# Mutating a minibinder against glutaredoxin-2

The target is mitochondrial glutaredoxin-2 from Elasmobranchii.

Target sequence: MVACLWCTHVSTRLPSVRMGQLFTKLPEAQREAALHFIRNQVVQNCVVIFSKTYCPYCAKAKGIFEEIGANFKAIELDQRKDGDHIQNTLAELTGARTVPRVFVNGKCIGGASDTHKLHSSGKLLPLVLRCSPPCKWDDSYSLPRSH

Starting binder: SNYIEEFFKNIKFTEEAQEKIFKDIVEDYDEEELKDVAEYYQELVDNAEDEELKKKLQRFLNLLKEYLKELEESQ

Predicted structure:
């Protein structure tokens, strides 16, 4: 690991940055990249399923959207090198770490059981039909930006 | 088409791959959810027509069952 002594003087526009603070920001940079990725997917697609390819609950959620004839974007976290960072960021945003994490029209509707409940009550299709991309991003959960 | 069968058909199912998938699933789900997962995989095994696919699914199902047995015994 290369220590950067002048990083303690990186920018007067940022909070004072020390080597420890810079090292801590590597996880923050990965989290911010994951957040931007999640936001872009959710804004651009009416239905986004954050998924793992071998998960039966994920397969069930996909099947529900197929049944109602809705197109969906599946993000297979197990097939991505940054999958763990995305999953951790989803947990911070939504309050749950499990897959599937399902977004419809810019809002997290939950996991497989939540998707099933909306479907069986006849409420899922109308949520999809109301979507007009770009979808509105839900800012109710703010990630820390104190630095 | 079944998404899980397609996954297992297309992957080289090494011991390392099995371990990674297994750890991922057991970290995500509680005991009752893991029982549901095992039942799903059991149905896939029972209905699989391709013998190589069936072997892969059965090996993974065996890992789930052994873990669930260990959980029950530790209670």
């Amino acid at each position: 690991m290369v220590a950067c002594l002048w990083c303690t003087h990186v920018s007067t526009r940022l909070p004072s940055v020390r080597m420890g603070q810079l090292f801590t920001k590597l996880p923050e940079a990965q989290r911010e990249a994951a957040l931007h990725f999640i936001r872009n997917q959710v804004v651009q697609n009416c239905v986004v399923i954050f998924s793992k390819t071998y998960c039966p609950y994920c397969a069930k959620a996909k099947g529900i959207f197929e049944e109602i004839g809705a197109n969906f974007k599946a993000i297979e976290l197990d097939q991505r090198k940054d999958g763990d960072h995305i999953q951790n960021t989803l947990a911070e945003l939504t309050g749950a770490r499990t897959v599937p994490r399902v977004f419809v029209n810019g809002k997290c509707i939950g996991g497989a059981s939540d998707t099933h409940k909306l479907h069986s009550s006849g409420k899922l299709l109308p949520l999809v039909l109301r979507c007009s991309p770009p979808c509105k991003w839900d800012d109710s959960y703010s990630l820390p930006r104190s630095h | 088409s079944n998404y899980i069968e397609e996954f297992f058909k297309n992957i080289k199912f090494t011991e390392e791959a099995q371990e990674k998938i297994f750890k991922d699933i057991v970290e995500d789900y509680d005991e009752e959810e893991l029982k549901d997962v095992a039942e799903y995989y059991q149905e896939l095994v029972d209905n699989a027509e391709d013998e190589e696919l069936k072997k892969k699914l059965q090996r993974f199902l065996n890992l789930l069952k052994e873990y669930l047995k260990e959980l029950e015994e530790s209670q």

Nothing here is measured; every structure and outcome is a computed prediction.

## Step 1: Ile11→Thr

Binder loop residue Ile11 has no steady target contact. Under Ile11→Thr, the predicted interface becomes weaker, so the starting design remains the reference, the best design so far.

Thr11 makes no steady contact either, but the pose shifts and binder Tyr29 leaves target Cys55. The effect is probably indirect.

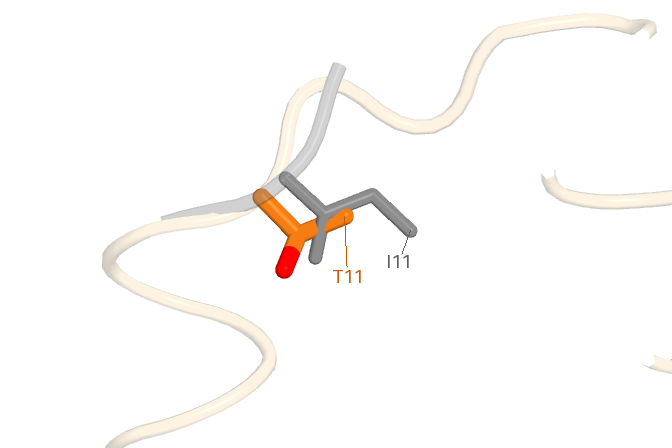
Ile11→Thr, with no target residue near enough to draw; close-ups show old side chains in gray, new ones in orange and target residues in blue. The close-ups each come from a single predicted structure, whose polar contacts are dashed; the text counts only contacts that most of the models share.

## Step 2: Asp28→Gly

Asp28, in binder helix 2, forms a salt bridge with target Lys52. Computationally, the Asp28→Gly binder compares unfavorably with the reference and is dropped.

Gly28 only grazes target Thr98. Losing the charge pair likely matters, and glycine may also loosen the helix.

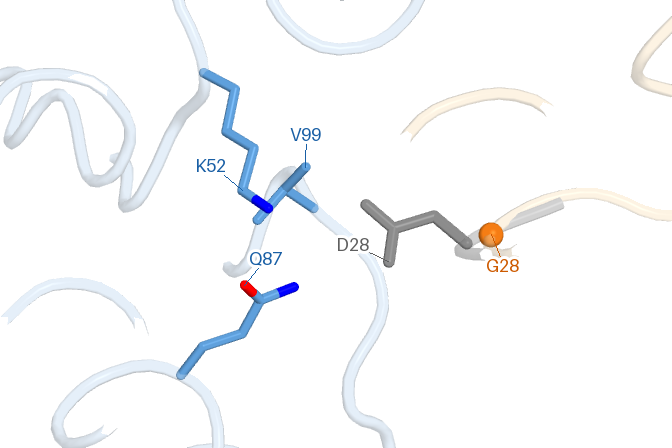
Asp28→Gly with target Lys52, Gln87 and Val99.

## Step 3: Ile21→Trp, Ile25→Phe, Val37→Phe

Binder Ile21 and Ile25 (helix 2) lie against target Tyr54, and Val37 (helix 3) against target Pro56. Carrying these mutations, the binder forms a weaker predicted interaction than the reference, which stays.

Phe25 meets target Tyr54 and Pro56, Phe37 meets Pro56 and Tyr57, and Trp21 finds no steady partner. Binder Asp24 loses its salt bridge to target Lys52. The added rings may crowd one another, but none can be blamed individually.

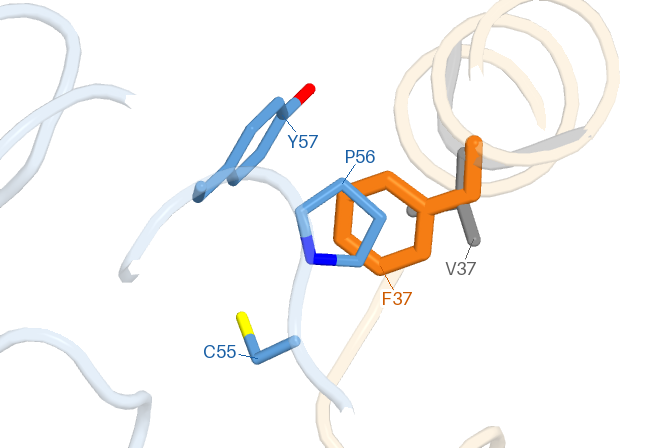
Val37→Phe with target Cys55, Pro56 and Tyr57, the old binder laid onto the new pose.

## Step 4: Glu31→Ile

Glu31, in binder helix 3, has no steady target partner. Relative to the reference, Glu31→Ile gives an equivalent predicted binder and is not kept.

Ile31 also stays off the target, which probably explains why losing the charge matters little.

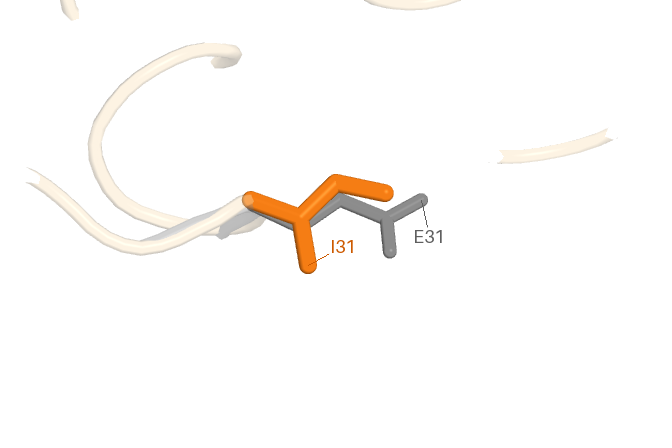
Glu31→Ile, with no target residue near enough to draw.

## Step 5: Asp24→Lys

Asp24, in binder helix 2, rests against target Lys52 and Tyr54, forming a salt bridge with the lysine and a hydrogen bond with the tyrosine. Under Asp24→Lys, the modelled interface becomes far weaker, and the reference stands.

Lys24 pairs with target Asp84 instead. That bridge apparently cannot replace the carboxylate's interactions, and it brings positive charge near target Lys52.

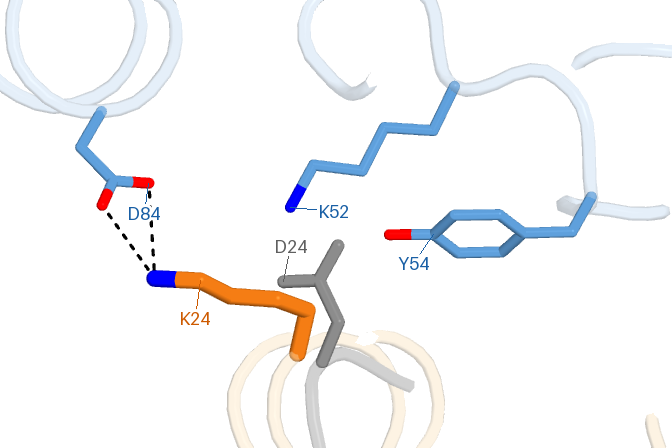
Asp24→Lys with target Lys52, Tyr54 and Asp84.

## Step 6: Phe7→Thr, Asp36→Glu, Val37→Phe

Binder Phe7 (helix 1) covers target Thr53 and Tyr54. In helix 3, Asp36 hydrogen-bonds to target Tyr57 and Val37 touches Pro56. Computationally, this variant binds favorably compared with the reference and replaces it.

Thr7 sits against target Thr53 and hydrogen-bonds to its backbone, Glu36 keeps the Tyr57 bond, and Phe37 spans Pro56 and Tyr57. The pose shifts, costing binder Tyr29 its contact with target Cys55 and binder Glu33 its backbone bond to Tyr57. The new hydrogen bond and broader ring packing may outweigh these losses, though the credit is shared.

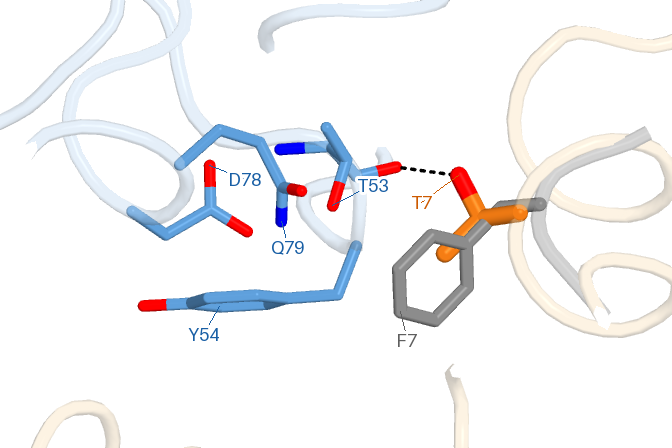
Phe7→Thr with target Thr53, Tyr54, Asp78 and Gln79.

## Step 7: Ala17→Leu

Ala17, in binder helix 2, makes no steady target contact. Carrying Ala17→Leu, the binder is predicted to interact more strongly and becomes the reference.

Leu17 stays off the target too, but the pose shifts and binder Asp28 reaches target Arg97. Leucine may adjust packing within the binder; its own contacts offer no explanation.

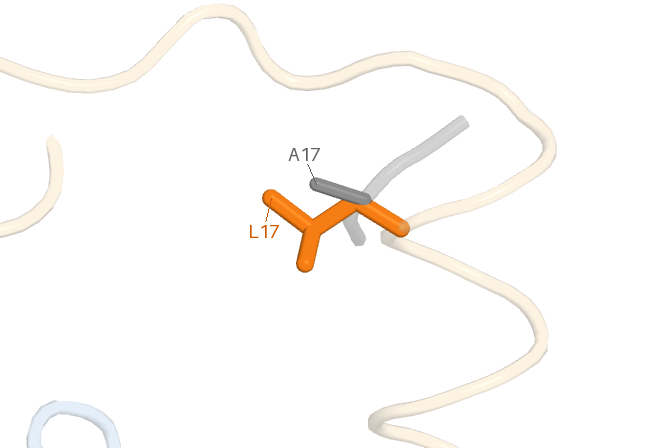
Ala17→Leu, with no target residue near enough to draw.

## Step 8: Asp24→Ala

Binder Asp24 still holds target Lys52 and Tyr54, while lying near the like-charged target Asp84. Relative to the reference, Asp24→Ala makes a far poorer predicted binder and is discarded.

Ala24 has no steady partner, and binder Asp28 and Tyr29 slip off target Arg97 and Thr98, respectively. Together with step 5, this suggests that the carboxylate's bonds far outweigh any repulsion from Asp84.

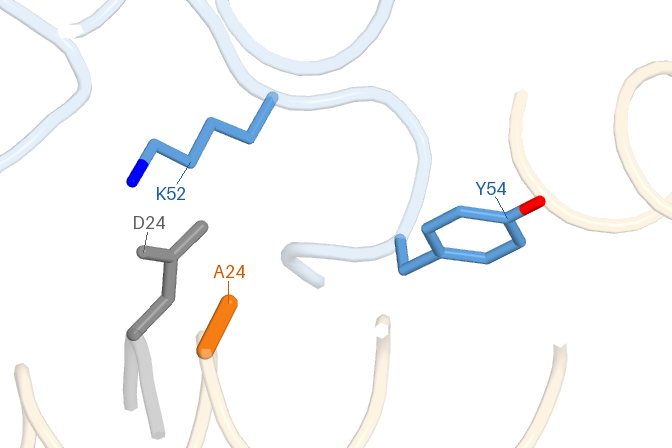
Asp24→Ala with target Lys52 and Tyr54.

## Step 9: Ile25→Phe

Binder Ile25 leans on target Tyr54. Under Ile25→Phe, the computed interface becomes neither stronger nor weaker, so isoleucine stays.

Phe25 makes no steady contact. Binder Asp24 settles against target Tyr54, while contacts with target Arg97 and Thr98 lapse. These changes may roughly cancel.

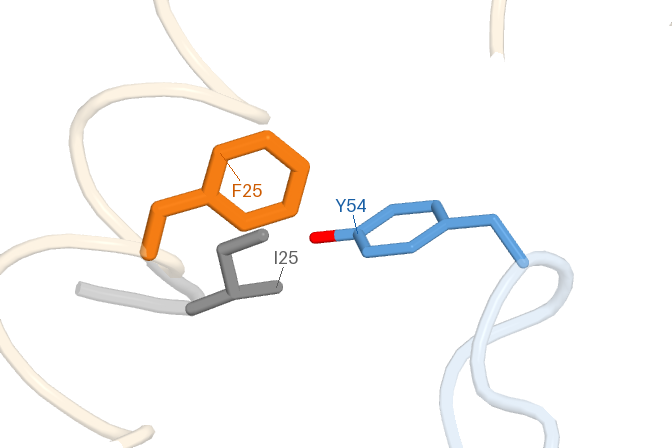
Ile25→Phe with target Tyr54.

## Step 10: Glu36→Leu

Binder Glu36 hydrogen-bonds to target Tyr57. Computationally, the Glu36→Leu binder compares unfavorably with the reference, which is retained.

Leu36 merely brushes that tyrosine, and binder Tyr29 leaves target Thr98. Leucine cannot accept a hydrogen bond from the tyrosine hydroxyl, which is the likely cost.

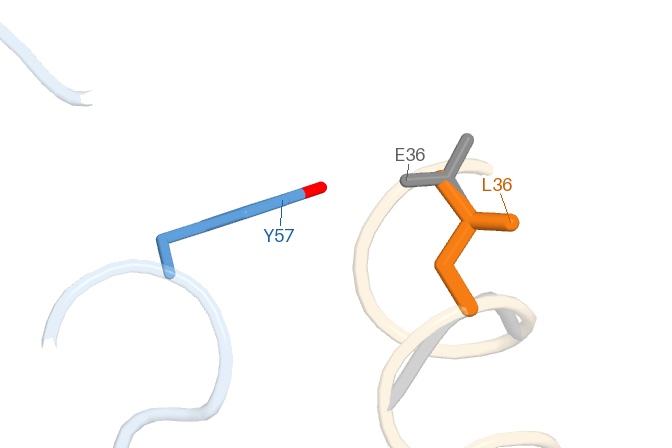
Glu36→Leu with target Tyr57, the old binder laid onto the new pose.

## Step 11: Ile25→Val, Glu36→Leu, Phe37→Trp

Binder Ile25 touches target Tyr54, Glu36 bonds to Tyr57, and Phe37 covers Cys55, Pro56 and Tyr57. Carrying all three mutations, the binder forms a weaker modelled interaction than the reference and is set aside.

Val25 keeps target Tyr54, Leu36 rests on Tyr57, and Trp37 extends its coverage to Tyr54, which binder Phe13 also reaches. However, the Glu36 bond is gone, and binder Asp24 loses its salt bridge and hydrogen bond. Extra nonpolar packing seems not to repay these polar losses.

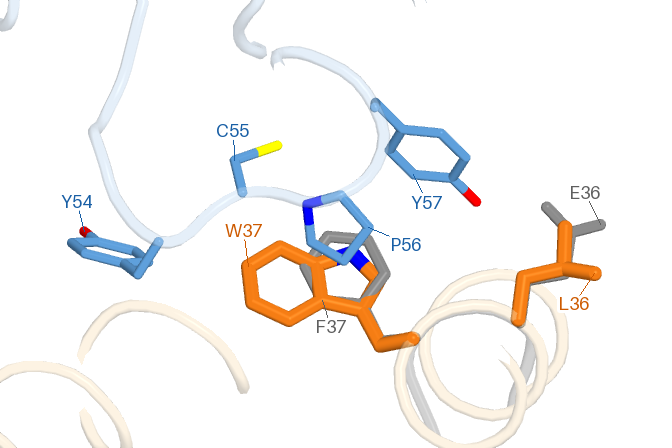
Phe37→Trp and Glu36→Leu with target Tyr54, Cys55, Pro56 and Tyr57.

## Step 12: Ile4→Ser, Glu36→Ser, Tyr40→Leu

Binder Ile4 (helix 1) contacts target Tyr54, Pro56 and Ala59. Glu36 bonds to target Tyr57, and Tyr40 (helix 3) lies over Pro56 and Lys60. Relative to the reference, this trio makes a far poorer predicted binder and is rejected.

The variant cannot be placed reliably, so its contacts are unknown. Shrinking side chains around target Pro56 and Tyr57 plausibly removes too much support at once.

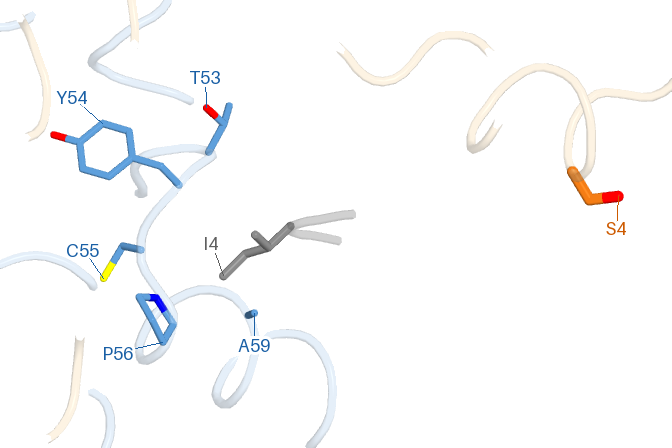
Ile4→Ser with target Thr53, Tyr54, Cys55, Pro56 and Ala59, the variant laid onto the earlier pose.

## Step 13: Ile21→Trp

Binder Ile21 sits against target Tyr54. Under Ile21→Trp, the predicted interface becomes stronger, giving a new reference.

Trp21 keeps that contact and hydrogen-bonds to target Asp78, presumably through its indole NH. Binder Tyr3, Lys20 and Phe37 gain target Phe72, Asp78 and Tyr54, respectively, although some contacts with target Arg97 to Val99 are lost. Tryptophan had no steady partner in step 3, so its benefit probably depends on its neighbors.

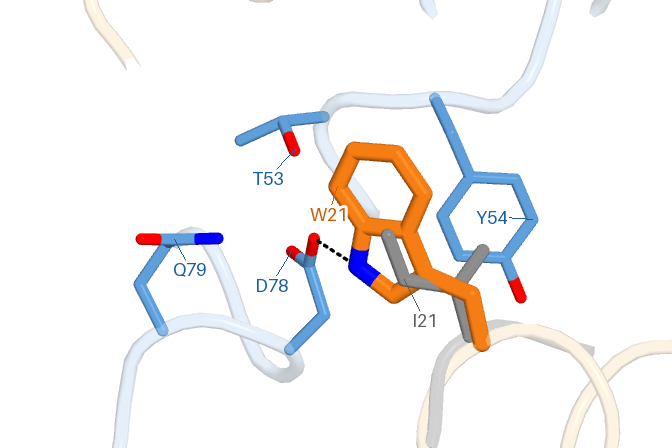
Ile21→Trp with target Thr53, Tyr54, Asp78 and Gln79, the old binder laid onto the new pose.

## Step 14: Ile4→Val

Binder Ile4 nestles against target Tyr54, Pro56 and Ala59. Computationally, the Ile4→Val variant binds comparably to the reference, which stays.

Val4 only skims target Thr53 to Cys55 and Ala59. Binder Asp24 gains packing with target Tyr54, while binder Ile25, Phe37 and Tyr40 lose some. The contacts do not explain why this costs so little.

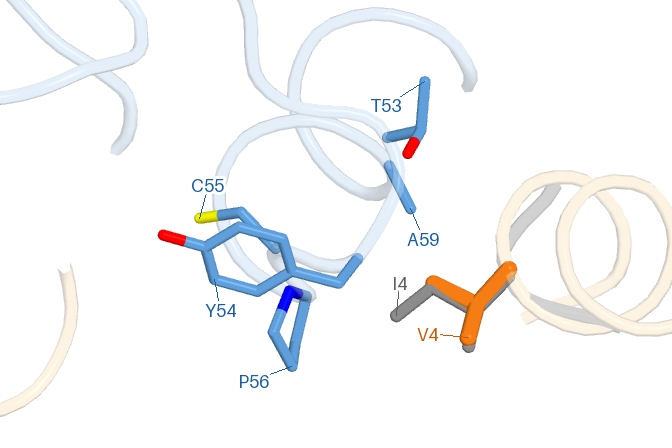
Ile4→Val with target Thr53, Tyr54, Cys55, Pro56 and Ala59.

## Step 15: Ser74→Ala

Ser74, in binder helix 4, has no steady target contact. Carrying Ser74→Ala, the binder matches the reference in predicted interaction, and serine is kept.

Ala74 is likewise uninvolved, consistent with a position outside the interface.

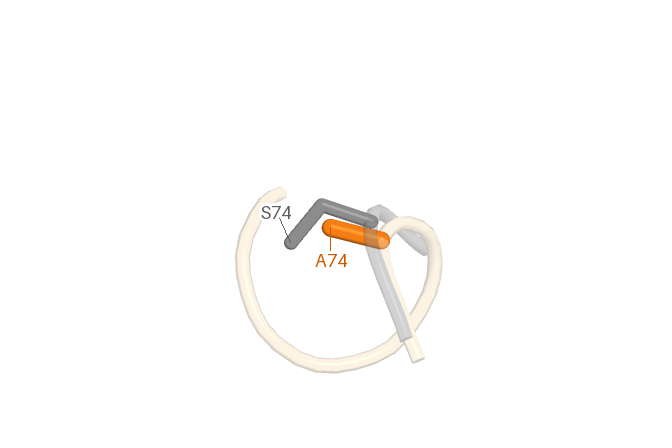
Ser74→Ala, with no target residue near enough to draw.

## Step 16: Ile11→Thr, Ile25→Phe, Glu27→Asp

Binder Ile11 lacks a steady target partner, Ile25 touches target Tyr54, and Glu27 (helix 2) forms a salt bridge with target Arg97. Relative to the reference, these mutations give an equivalent predicted binder and are not adopted.

Thr11 and the shorter Asp27 make no steady contact, while Phe25 spreads over target Tyr54, Cys55 and Pro56. Binder Tyr29 regains target Thr98 and Val99, but binder Tyr3 and Lys20 lose packing. Gains and losses appear to balance.

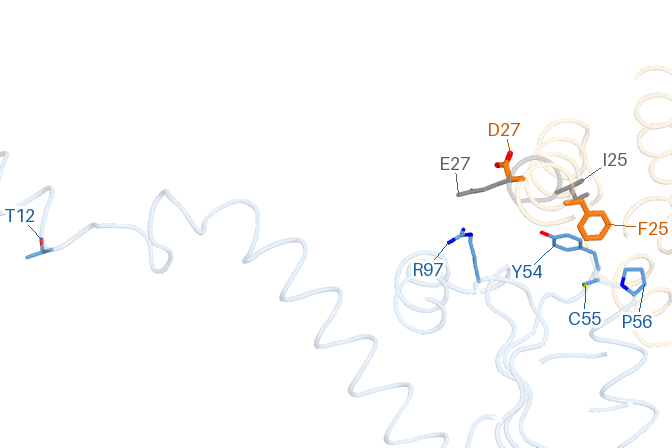
Ile25→Phe and Glu27→Asp with target Thr12, Tyr54, Cys55, Pro56 and Arg97.

## The resulting design

The best design comes from step 13 and carries Phe7→Thr, Ala17→Leu, Ile21→Trp, Asp36→Glu and Val37→Phe. It is predicted to bind far better than the start, with a confidently modelled interface.

Final binder: SNYIEETFKNIKFTEELQEKWFKDIVEDYDEEELKEFAEYYQELVDNAEDEELKKKLQRFLNLLKEYLKELEESQ

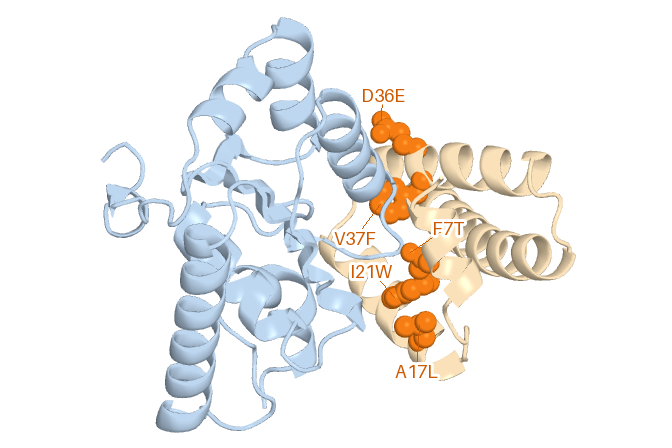
The final complex, target pale blue and binder pale orange, with side chains that differ from the start as orange spheres.

## What this target wants

The predictions favor nonpolar and aromatic cover over target Tyr54 to Tyr57, supplied by binder Ile4, Trp21, Ile25, Phe37, Tyr40 and Tyr41. Valine is tolerated at position 4 and phenylalanine at 25. Leu17 helps without steadily touching the target.

Around that patch, they favor specific polar partners. The clearest is binder Asp24, holding target Lys52 and Tyr54. They also favor an acid at binder position 28 for target Lys52 and Arg97, an acceptor at 36 for Tyr57, and tryptophan at 21 for Asp78. Binder Thr7 bonds to the target Thr53 backbone, though its contribution is not isolated.

The predictions disfavor removing or reversing the charge at binder position 24, glycine at 28, leucine at 36, and shrinking positions 4, 36 and 40 together. Added bulk is also disfavored where it comes with the loss of Asp24's bonds.